# Design review: a minibinder against a bacterial DUF427 protein

The target was a bacterial DUF427 domain-containing protein, possibly a single domain of the full protein.

Target sequence: MINKTEPESVWDYPRPPRMEPTPRHLRIVHGGIVIAETSQSLRILETSHPPVYYIPQSDIAMKHIVPSAKRSSFCEWKGSADYWNIVINDAVVRDAAWSYPKPTGSFAALKDHLAFYASRVDECYVDGEKVQPQPGDFYGGWITSHVRGPFKGPPGTMGW

Starting minibinder, 63 residues: NMTIKELADLLMALTPGDKFIHAKIRKLIKTNPGDPEKIRAFIRVAIAERLDDIARGIKPPNQ

Here is the predicted structure of the unmutated complex.
Amino acid sequence: MINKTEPESVWDYPRPPRMEPTPRHLRIVHGGIVIAETSQSLRILETSHPPVYYIPQSDIAMKHIVPSAKRSSFCEWKGSADYWNIVINDAVVRDAAWSYPKPTGSFAALKDHLAFYASRVDECYVDGEKVQPQPGDFYGGWITSHVRGPFKGPPGTMGW
Amino acid sequence: NMTIKELADLLMALTPGDKFIHAKIRKLIKTNPGDPEKIRAFIRVAIAERLDDIARGIKPPNQ
Repeated sequence: MINKTEPESVWDYPRPPRMEPTPRHLRIVHGGIVIAETSQSLRILETSHPPVYYIPQSDIAMKHIVPSAKRSSFCEWKGSADYWNIVINDAVVRDAAWSYPKPTGSFAALKDHLAFYASRVDECYVDGEKVQPQPGDFYGGWITSHVRGPFKGPPGTMGW
Repeated sequence: NMTIKELADLLMALTPGDKFIHAKIRKLIKTNPGDPEKIRAFIRVAIAERLDDIARGIKPPNQ
């Protein structure tokens, strides 16, 4: 019997954020389609945030991933983010994912990776565990039992 | 079934002077020459998003 390690506290994560590869198995399902499945993602760790997973495009069903007309946003650490829609036949999920086409500094490896909002697709999994989305429309952290809050996102946490 | 040109003309009419969207279409065409369905999907979704904004009283993007 293997004892489980204690959850990571998101308050032990650094600021500025750290990027690291992870062998954890990720799976995203929407509209009955496996949108992404990988064991070769990068995760971003930042104080108060659950991890954000960036999936290499080679492990994403990119035929269903269409650029969004949403204006780019700016991250002081990673650069400008572009947004993506999921399109399956006539069904559209607006701004379901984002990417950094020209990631800056120590985040250069994020190039050609997408991250997904768990709240905007049917199901996301980390190692077979269903993800709970980070609260708040702007944040895309994935909450699983391996991480412990409290998590930034609810009203009153803007300064976290 | 509208052609890419017909869809693009409609989007242009709905987004007059929106250089961001116009540049994004041009870039998408240039970088996806063998994938007309992705170009069509972008334009269709952008049209739908703009029509939804109009229905909700959101003004067109500034020139």

The site on the target ran from helical M62 and K63 through strand residues I65, V66 and P67 into a loop spanning S68 to S72. It also included strand residues D82, W84, N85, V87 and V92, and loop residues R94 and D95. The binder faced it mainly with helices 2 and 3.

All structures and binding outcomes here were predicted by computer, and none was measured. Each round mutated the reference, meaning the best binder up to that point.

## 1. N32→Y and D52→E

The predicted effect of N32→Y with D52→E on binding was strongly positive. Binder loop residue N32 had made no steady contact, whereas tyrosine lay against target P67, a favorable pairing of aromatic and proline rings. In helix 3, the longer E52 kept the salt bridge to target R94. Binder K24 lost its hydrogen bond to the target S68 backbone. Neither mutation could be credited alone, and both entered the reference.

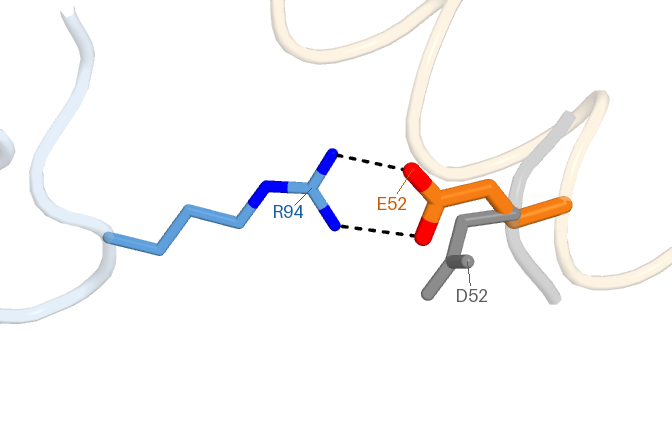
D52→E beside target R94, with the old side chain gray, the new one orange and the target blue. The close-ups each come from a single predicted structure, whose polar contacts are dashed; the description keeps to bonds found in a majority of the models.

## 2. I43→L

The I43→L variant was assessed, and the computed verdict was beneficial. Neither side chain at this helix 3 position made steady target contact. Elsewhere, binder K24 regained its bond to target S68, and binder E49 sat near the like-charged target D95. Leucine may have settled the helix better, but the contacts did not explain the gain. L43 was carried forward.

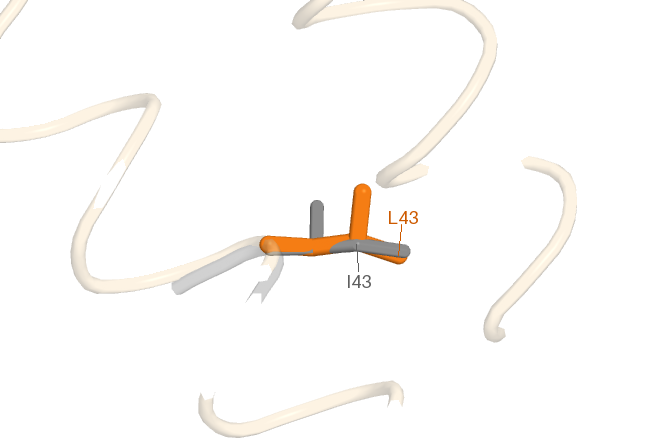
I43→L, with no target residue close enough to draw.

## 3. G17→D

Predicted binding strength for G17→D seemed level with the reference. This binder loop position had no steady target contact before or after, so the added carboxylate apparently found no partner. G17 stayed.

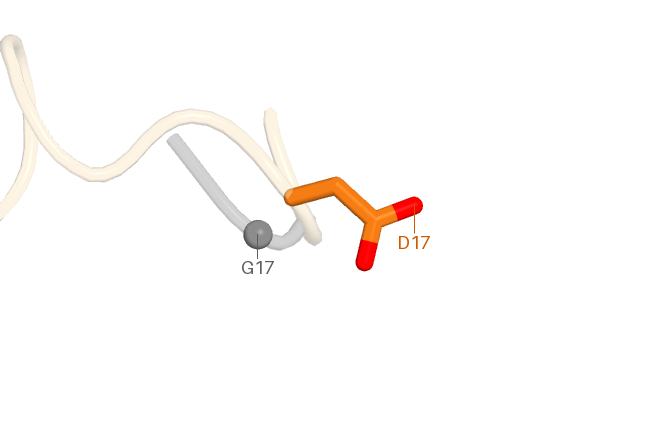
G17→D, with no target residue within drawing range.

## 4. I25→V and L28→V

Introducing I25→V and L28→V gave tighter predicted binding. Both shortened hydrophobic side chains in helix 2. Position 25 remained without steady target contact, and V28 rested on target P67 as leucine had. The bond from binder K24 to target S68 disappeared again. These contacts offered no clear reason for the gain. The double mutant became the reference.

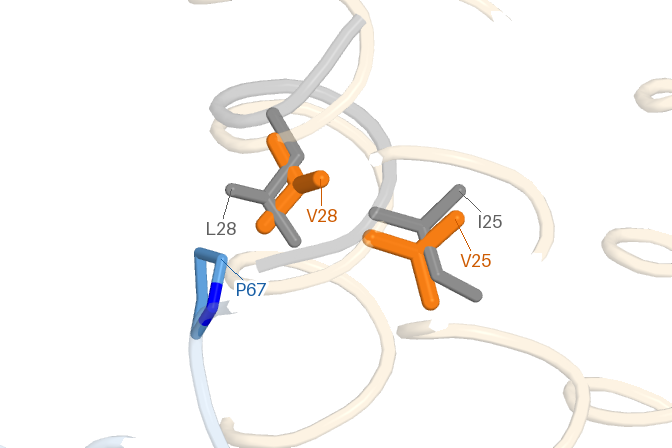
L28→V and I25→V, shown with target P67.

## 5. A41→G and F42→M

With A41→G and F42→M, the binder's modelled hold on the target loosened. In helix 3, A41 had sat against target V66, which glycine only grazed. F42 had covered target P67, S68 and A69, but methionine missed S68. Binder I21 also lost target A69. Thinner packing or a helix made more flexible by glycine could have been responsible. Neither mutation was kept.

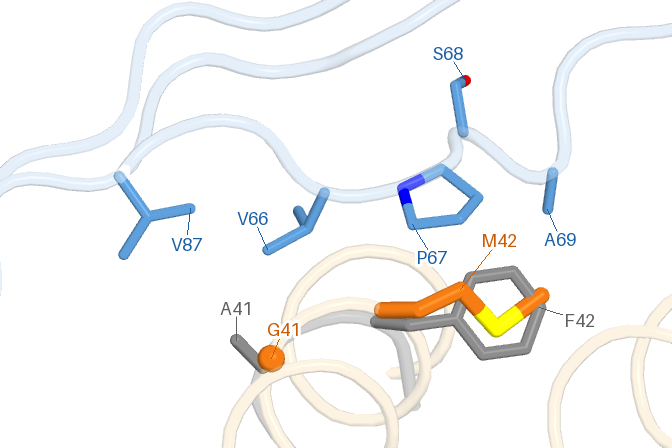
F42→M and A41→G, with target V66, P67, S68, A69 and V87.

## 6. Y32→M and A48→R

Benchmarked against the reference, the variant with Y32→M and A48→R ranked lower for predicted binding. M32 retained target P67 and also reached W84. In helix 3, A48 had brushed target R94, while arginine made no steady contact, and binder E49 no longer sat near target D95. Losing the aromatic ring or adding positive charge near target R94 may have hurt. The reference stood.

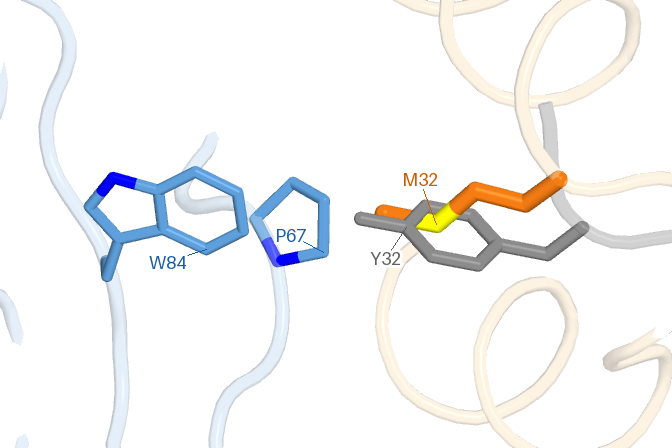
Y32→M beside target P67 and W84.

## 7. F42→P

The predicted effect of F42→P was strongly negative. Phenylalanine had spanned target P67 to A69, but the variant could not be placed reliably, leaving its contacts unknown. Proline lacks both the broad ring and the backbone NH that a helix needs, so it probably disturbed helix 3 as well as the interface. F42 was retained.

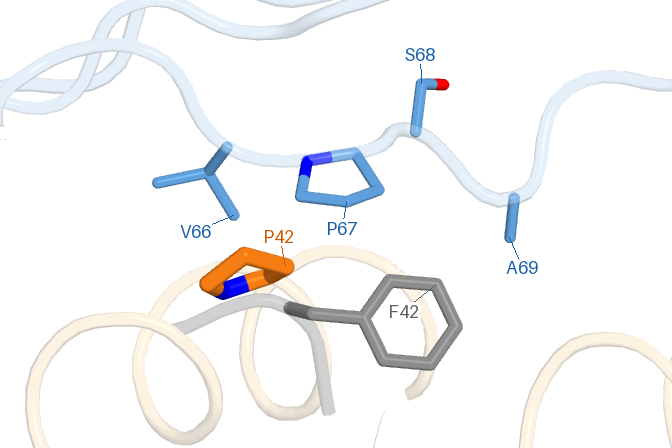
F42→P laid onto the earlier design's pose, with target V66 to A69.

## 8. Y32→W and K38→Y

For Y32→W with K38→Y, the computed verdict was highly detrimental. W32 kept target P67 and added W84. In helix 3, K38 had hydrogen-bonded to the target backbone at M62 and I65 while lying along V66 and P67. Tyrosine lost the M62 bond, kept the rest and added packing against target K63 and I65.

Meanwhile, binder A41 lost target V66, and binder F42 lost target S68 and A69. The bulkier rings may have gained their contacts by displacing neighbors. Both mutations were dropped.

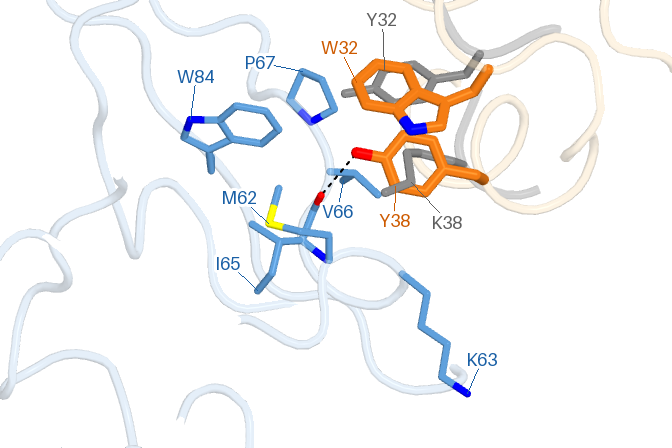
K38→Y and Y32→W, with target M62, K63, I65, V66, P67 and W84.

## 9. F20→W

Modelled binding strength for F20→W appeared to match the reference. In helix 2, F20 had leaned on target K70 and R71, whose long side chains offer good surfaces for an aromatic ring. Tryptophan preserved both contacts and reached target A69, suggesting room for a larger ring but little reward for it. F20 stayed.

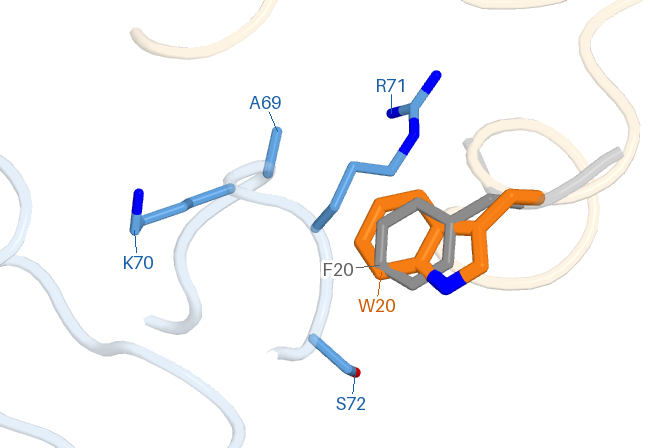
F20→W beside target A69, K70, R71 and S72.

## 10. K38→L and V45→A

Introducing K38→L and V45→A led to looser predicted binding. Leucine still met target V66 and P67, but its side chain could not hydrogen-bond to the M62 and I65 backbone. Further along helix 3, V45 had rested on target V92, whereas alanine only skimmed V92 and N85. Binder E49 also lost its salt bridge to target R94. Either mutation could have caused the decline, and neither was kept.

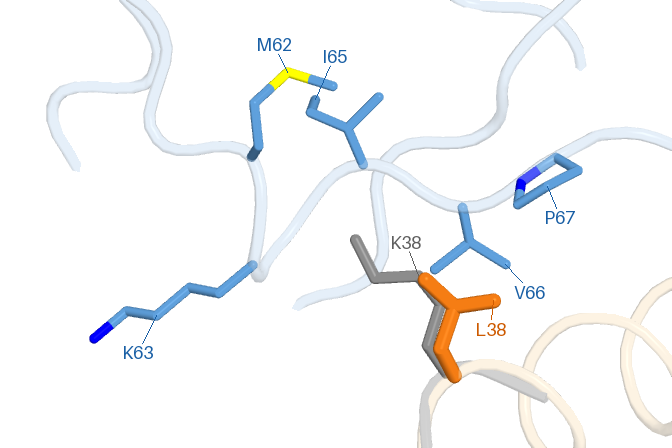
K38→L with target M62, K63, I65, V66 and P67.

## 11. D18→P

With D18→P, the predicted hold on the target weakened. The binder's loop aspartate had formed a salt bridge with target R71, and proline made no steady contact. Binder I21 also came away from target A69, and binder K38 from target V66. The charge pair probably mattered, although proline may also have reshaped the loop. D18 remained.

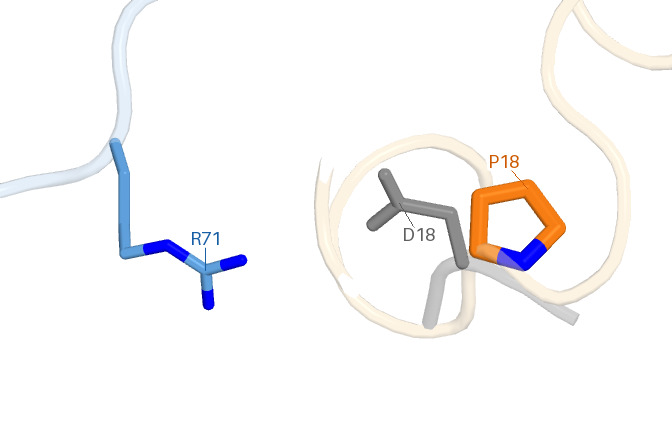
D18→P beside target R71.

## 12. D18→E and V28→I

Compared with the reference, D18→E with V28→I ranked lower for computed binding. Glutamate kept the charge yet lost the salt bridge to target R71, hinting that side-chain length mattered. I28 touched target P67 as valine had, while binder K38 lost target V66. The missing bridge was a plausible cause, but the larger I28 could not be excluded. The reference was unchanged.

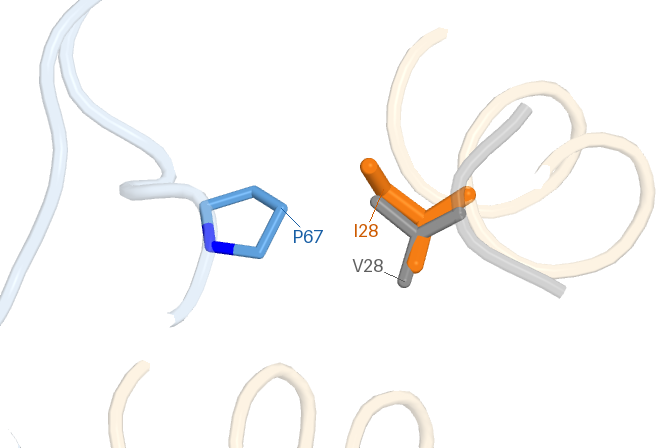
V28→I beside target P67.

## 13. F20→M and E52→H

The effect of F20→M with E52→H on predicted binding was negative. Methionine kept target R71 but lost K70, and histidine gave up the salt bridge to target R94. Binder K24 regained its bond to target S68, binder K38 lost target V66, and binder E49 was no longer close to target D95. Both the missing ring and the missing acid were possible causes. The pair was set aside.

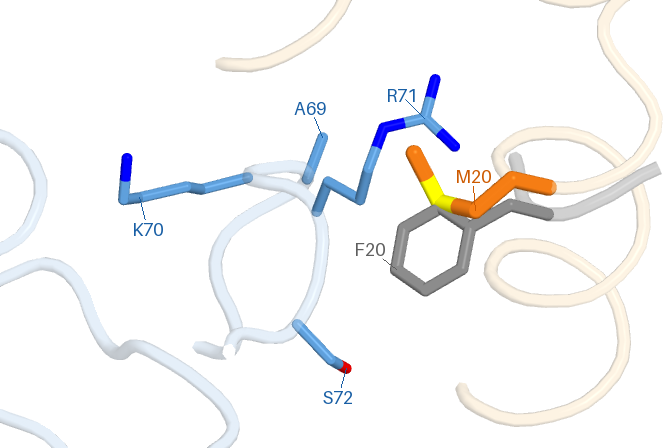
F20→M with target A69 to S72.

## 14. F20→Y and P60→S

The variant with F20→Y and P60→S was evaluated, and the change in predicted binding was inconsequential. Tyrosine stayed against target R71 and traded packing on K70 for hydrogen bonds to the target backbone at K70 and S72. Those bonds may only have repaid the cost of taking a hydroxyl out of water. Binder loop position 60 had no steady contact in either form. Neither mutation was adopted.

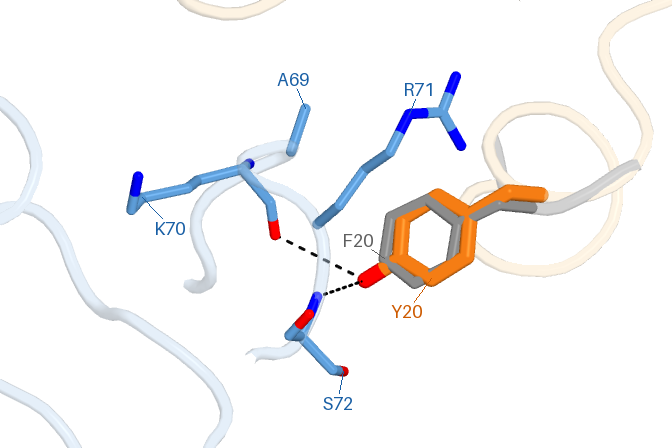
F20→Y with target A69 to S72.

## 15. F20→L and K24→Y

Predicted binding strength for F20→L with K24→Y seemed far below the reference. F20 had lain against target K70 and R71, and K24 had only light contact with target P67, S68 and D82. No dependable bound arrangement emerged for the variant, so contacts could not show which helix 2 mutation did the damage. Both were discarded.

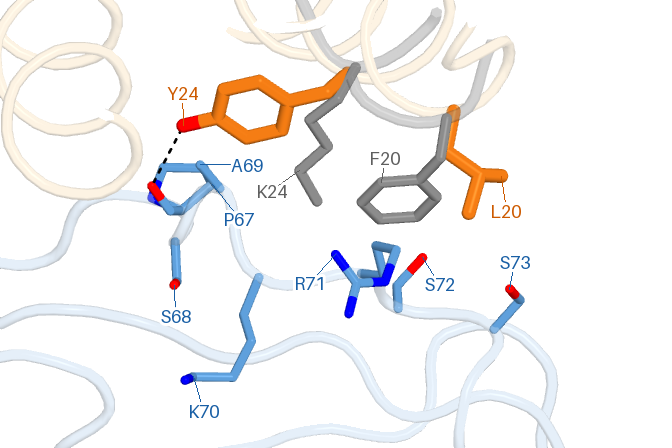
F20→L and K24→Y, with target P67 to S73.

## 16. F20→D and E49→I

Introducing F20→D and E49→I produced much looser modelled binding. D20 lost target K70 but still touched R71 and formed a salt bridge with it. In helix 3, I49 stayed against target R94 without glutamate's salt bridge or its like-charge encounter with target D95. The new charge pair and relieved repulsion apparently could not offset losing the ring, the R94 bridge or both. The reference stood.

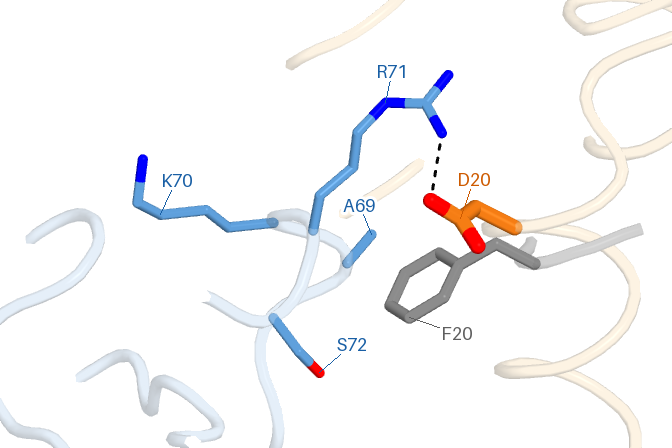
F20→D beside target A69, K70, R71 and S72.

## 17. D18→P and K24→A

With D18→P and K24→A, the computed hold loosened sharply. Proline again removed the bridge to target R71, and alanine lost lysine's glancing contacts with target P67, S68 and D82. Binder F20 lost target K70, and binder I21 lost target A69. Because D18→P alone had cost less, K24 probably contributed more than its light contacts suggested, at least alongside P18. Neither mutation was kept.

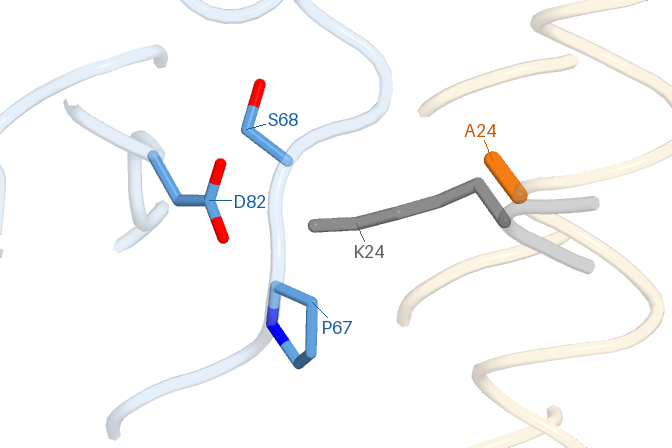
K24→A with target P67, S68 and D82.

## 18. F42→S and E52→Q

Against the reference, F42→S with E52→Q ranked far lower for predicted binding. Serine touched target P67 and hydrogen-bonded to its backbone, but no longer covered S68 or A69. Q52 replaced the salt bridge to target R94 with a hydrogen bond. Binder A41 lost target V66, while binder K27 gained a salt bridge to target D82. The new polar contacts seemed a poor exchange for the ring and the acid, and the variant was dropped.

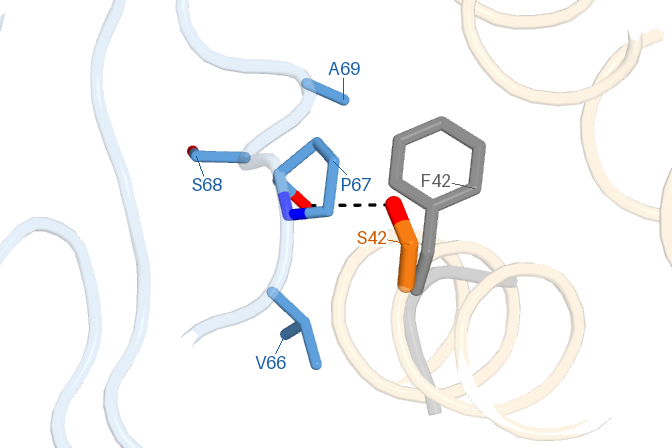
F42→S with target V66 to A69.

## 19. K38→Q

The predicted effect of K38→Q on binding was negative. Glutamine preserved the hydrogen bonds to the target backbone at M62 and I65 but no longer lay along V66 and P67. This single mutation suggested that the bonds alone were insufficient, and that lysine's long aliphatic stem, its charge or both contributed. K38 was retained.

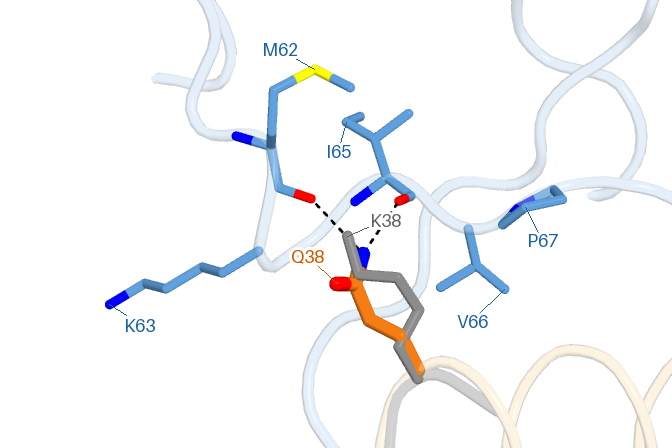
K38→Q with target M62, K63, I65, V66 and P67.

## The best design and what the target wanted

The best design was the reference set in round 4, carrying I25→V, L28→V, N32→Y, I43→L and D52→E. Its predicted binding ranked far above that of the start, and its interface was modelled with confidence.

Final sequence: NMTIKELADLLMALTPGDKFIHAKVRKVIKTYPGDPEKIRAFLRVAIAERLEDIARGIKPPNQ

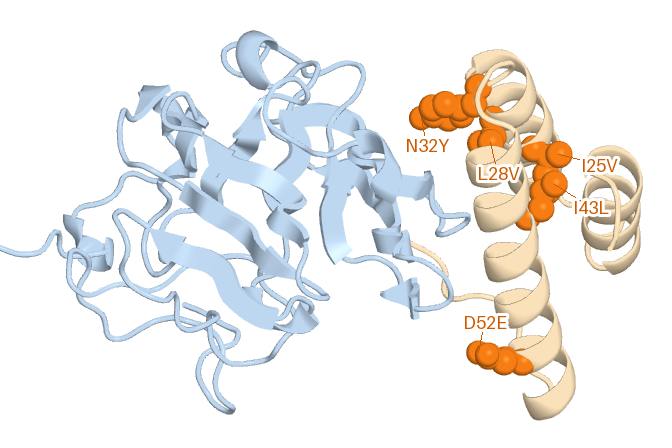
The final complex, with the target pale blue, the binder pale orange and side chains that differ from the start as orange spheres.

The predictions favored close packing over target V66 to A69, supplied by binder I21, V28, Y32, A41 and F42, with binder V45 covering target V92. Every variant that replaced F42 fell back, although only proline was tested alone. Binder position 38 did best as lysine, which combined backbone hydrogen bonds with nonpolar contact. Position 20 suited an aromatic ring against target R71, with phenylalanine, tryptophan and tyrosine variants ranking alike.

Around that patch, the predictions favored acids facing the target's arginines: binder D18 for R71, and binder E49 and E52 for R94. The evidence for the latter two came only from paired mutations, as did the case for keeping binder K24.

They argued against proline at binder positions 18 and 42. Less directly, they disfavored shrinking A41 or V45, placing arginine at 48, and enlarging 32 and 38 together. Extra contacts did not reliably improve predicted binding, and the favored designs kept the aromatic packing, K38 and the salt bridges together.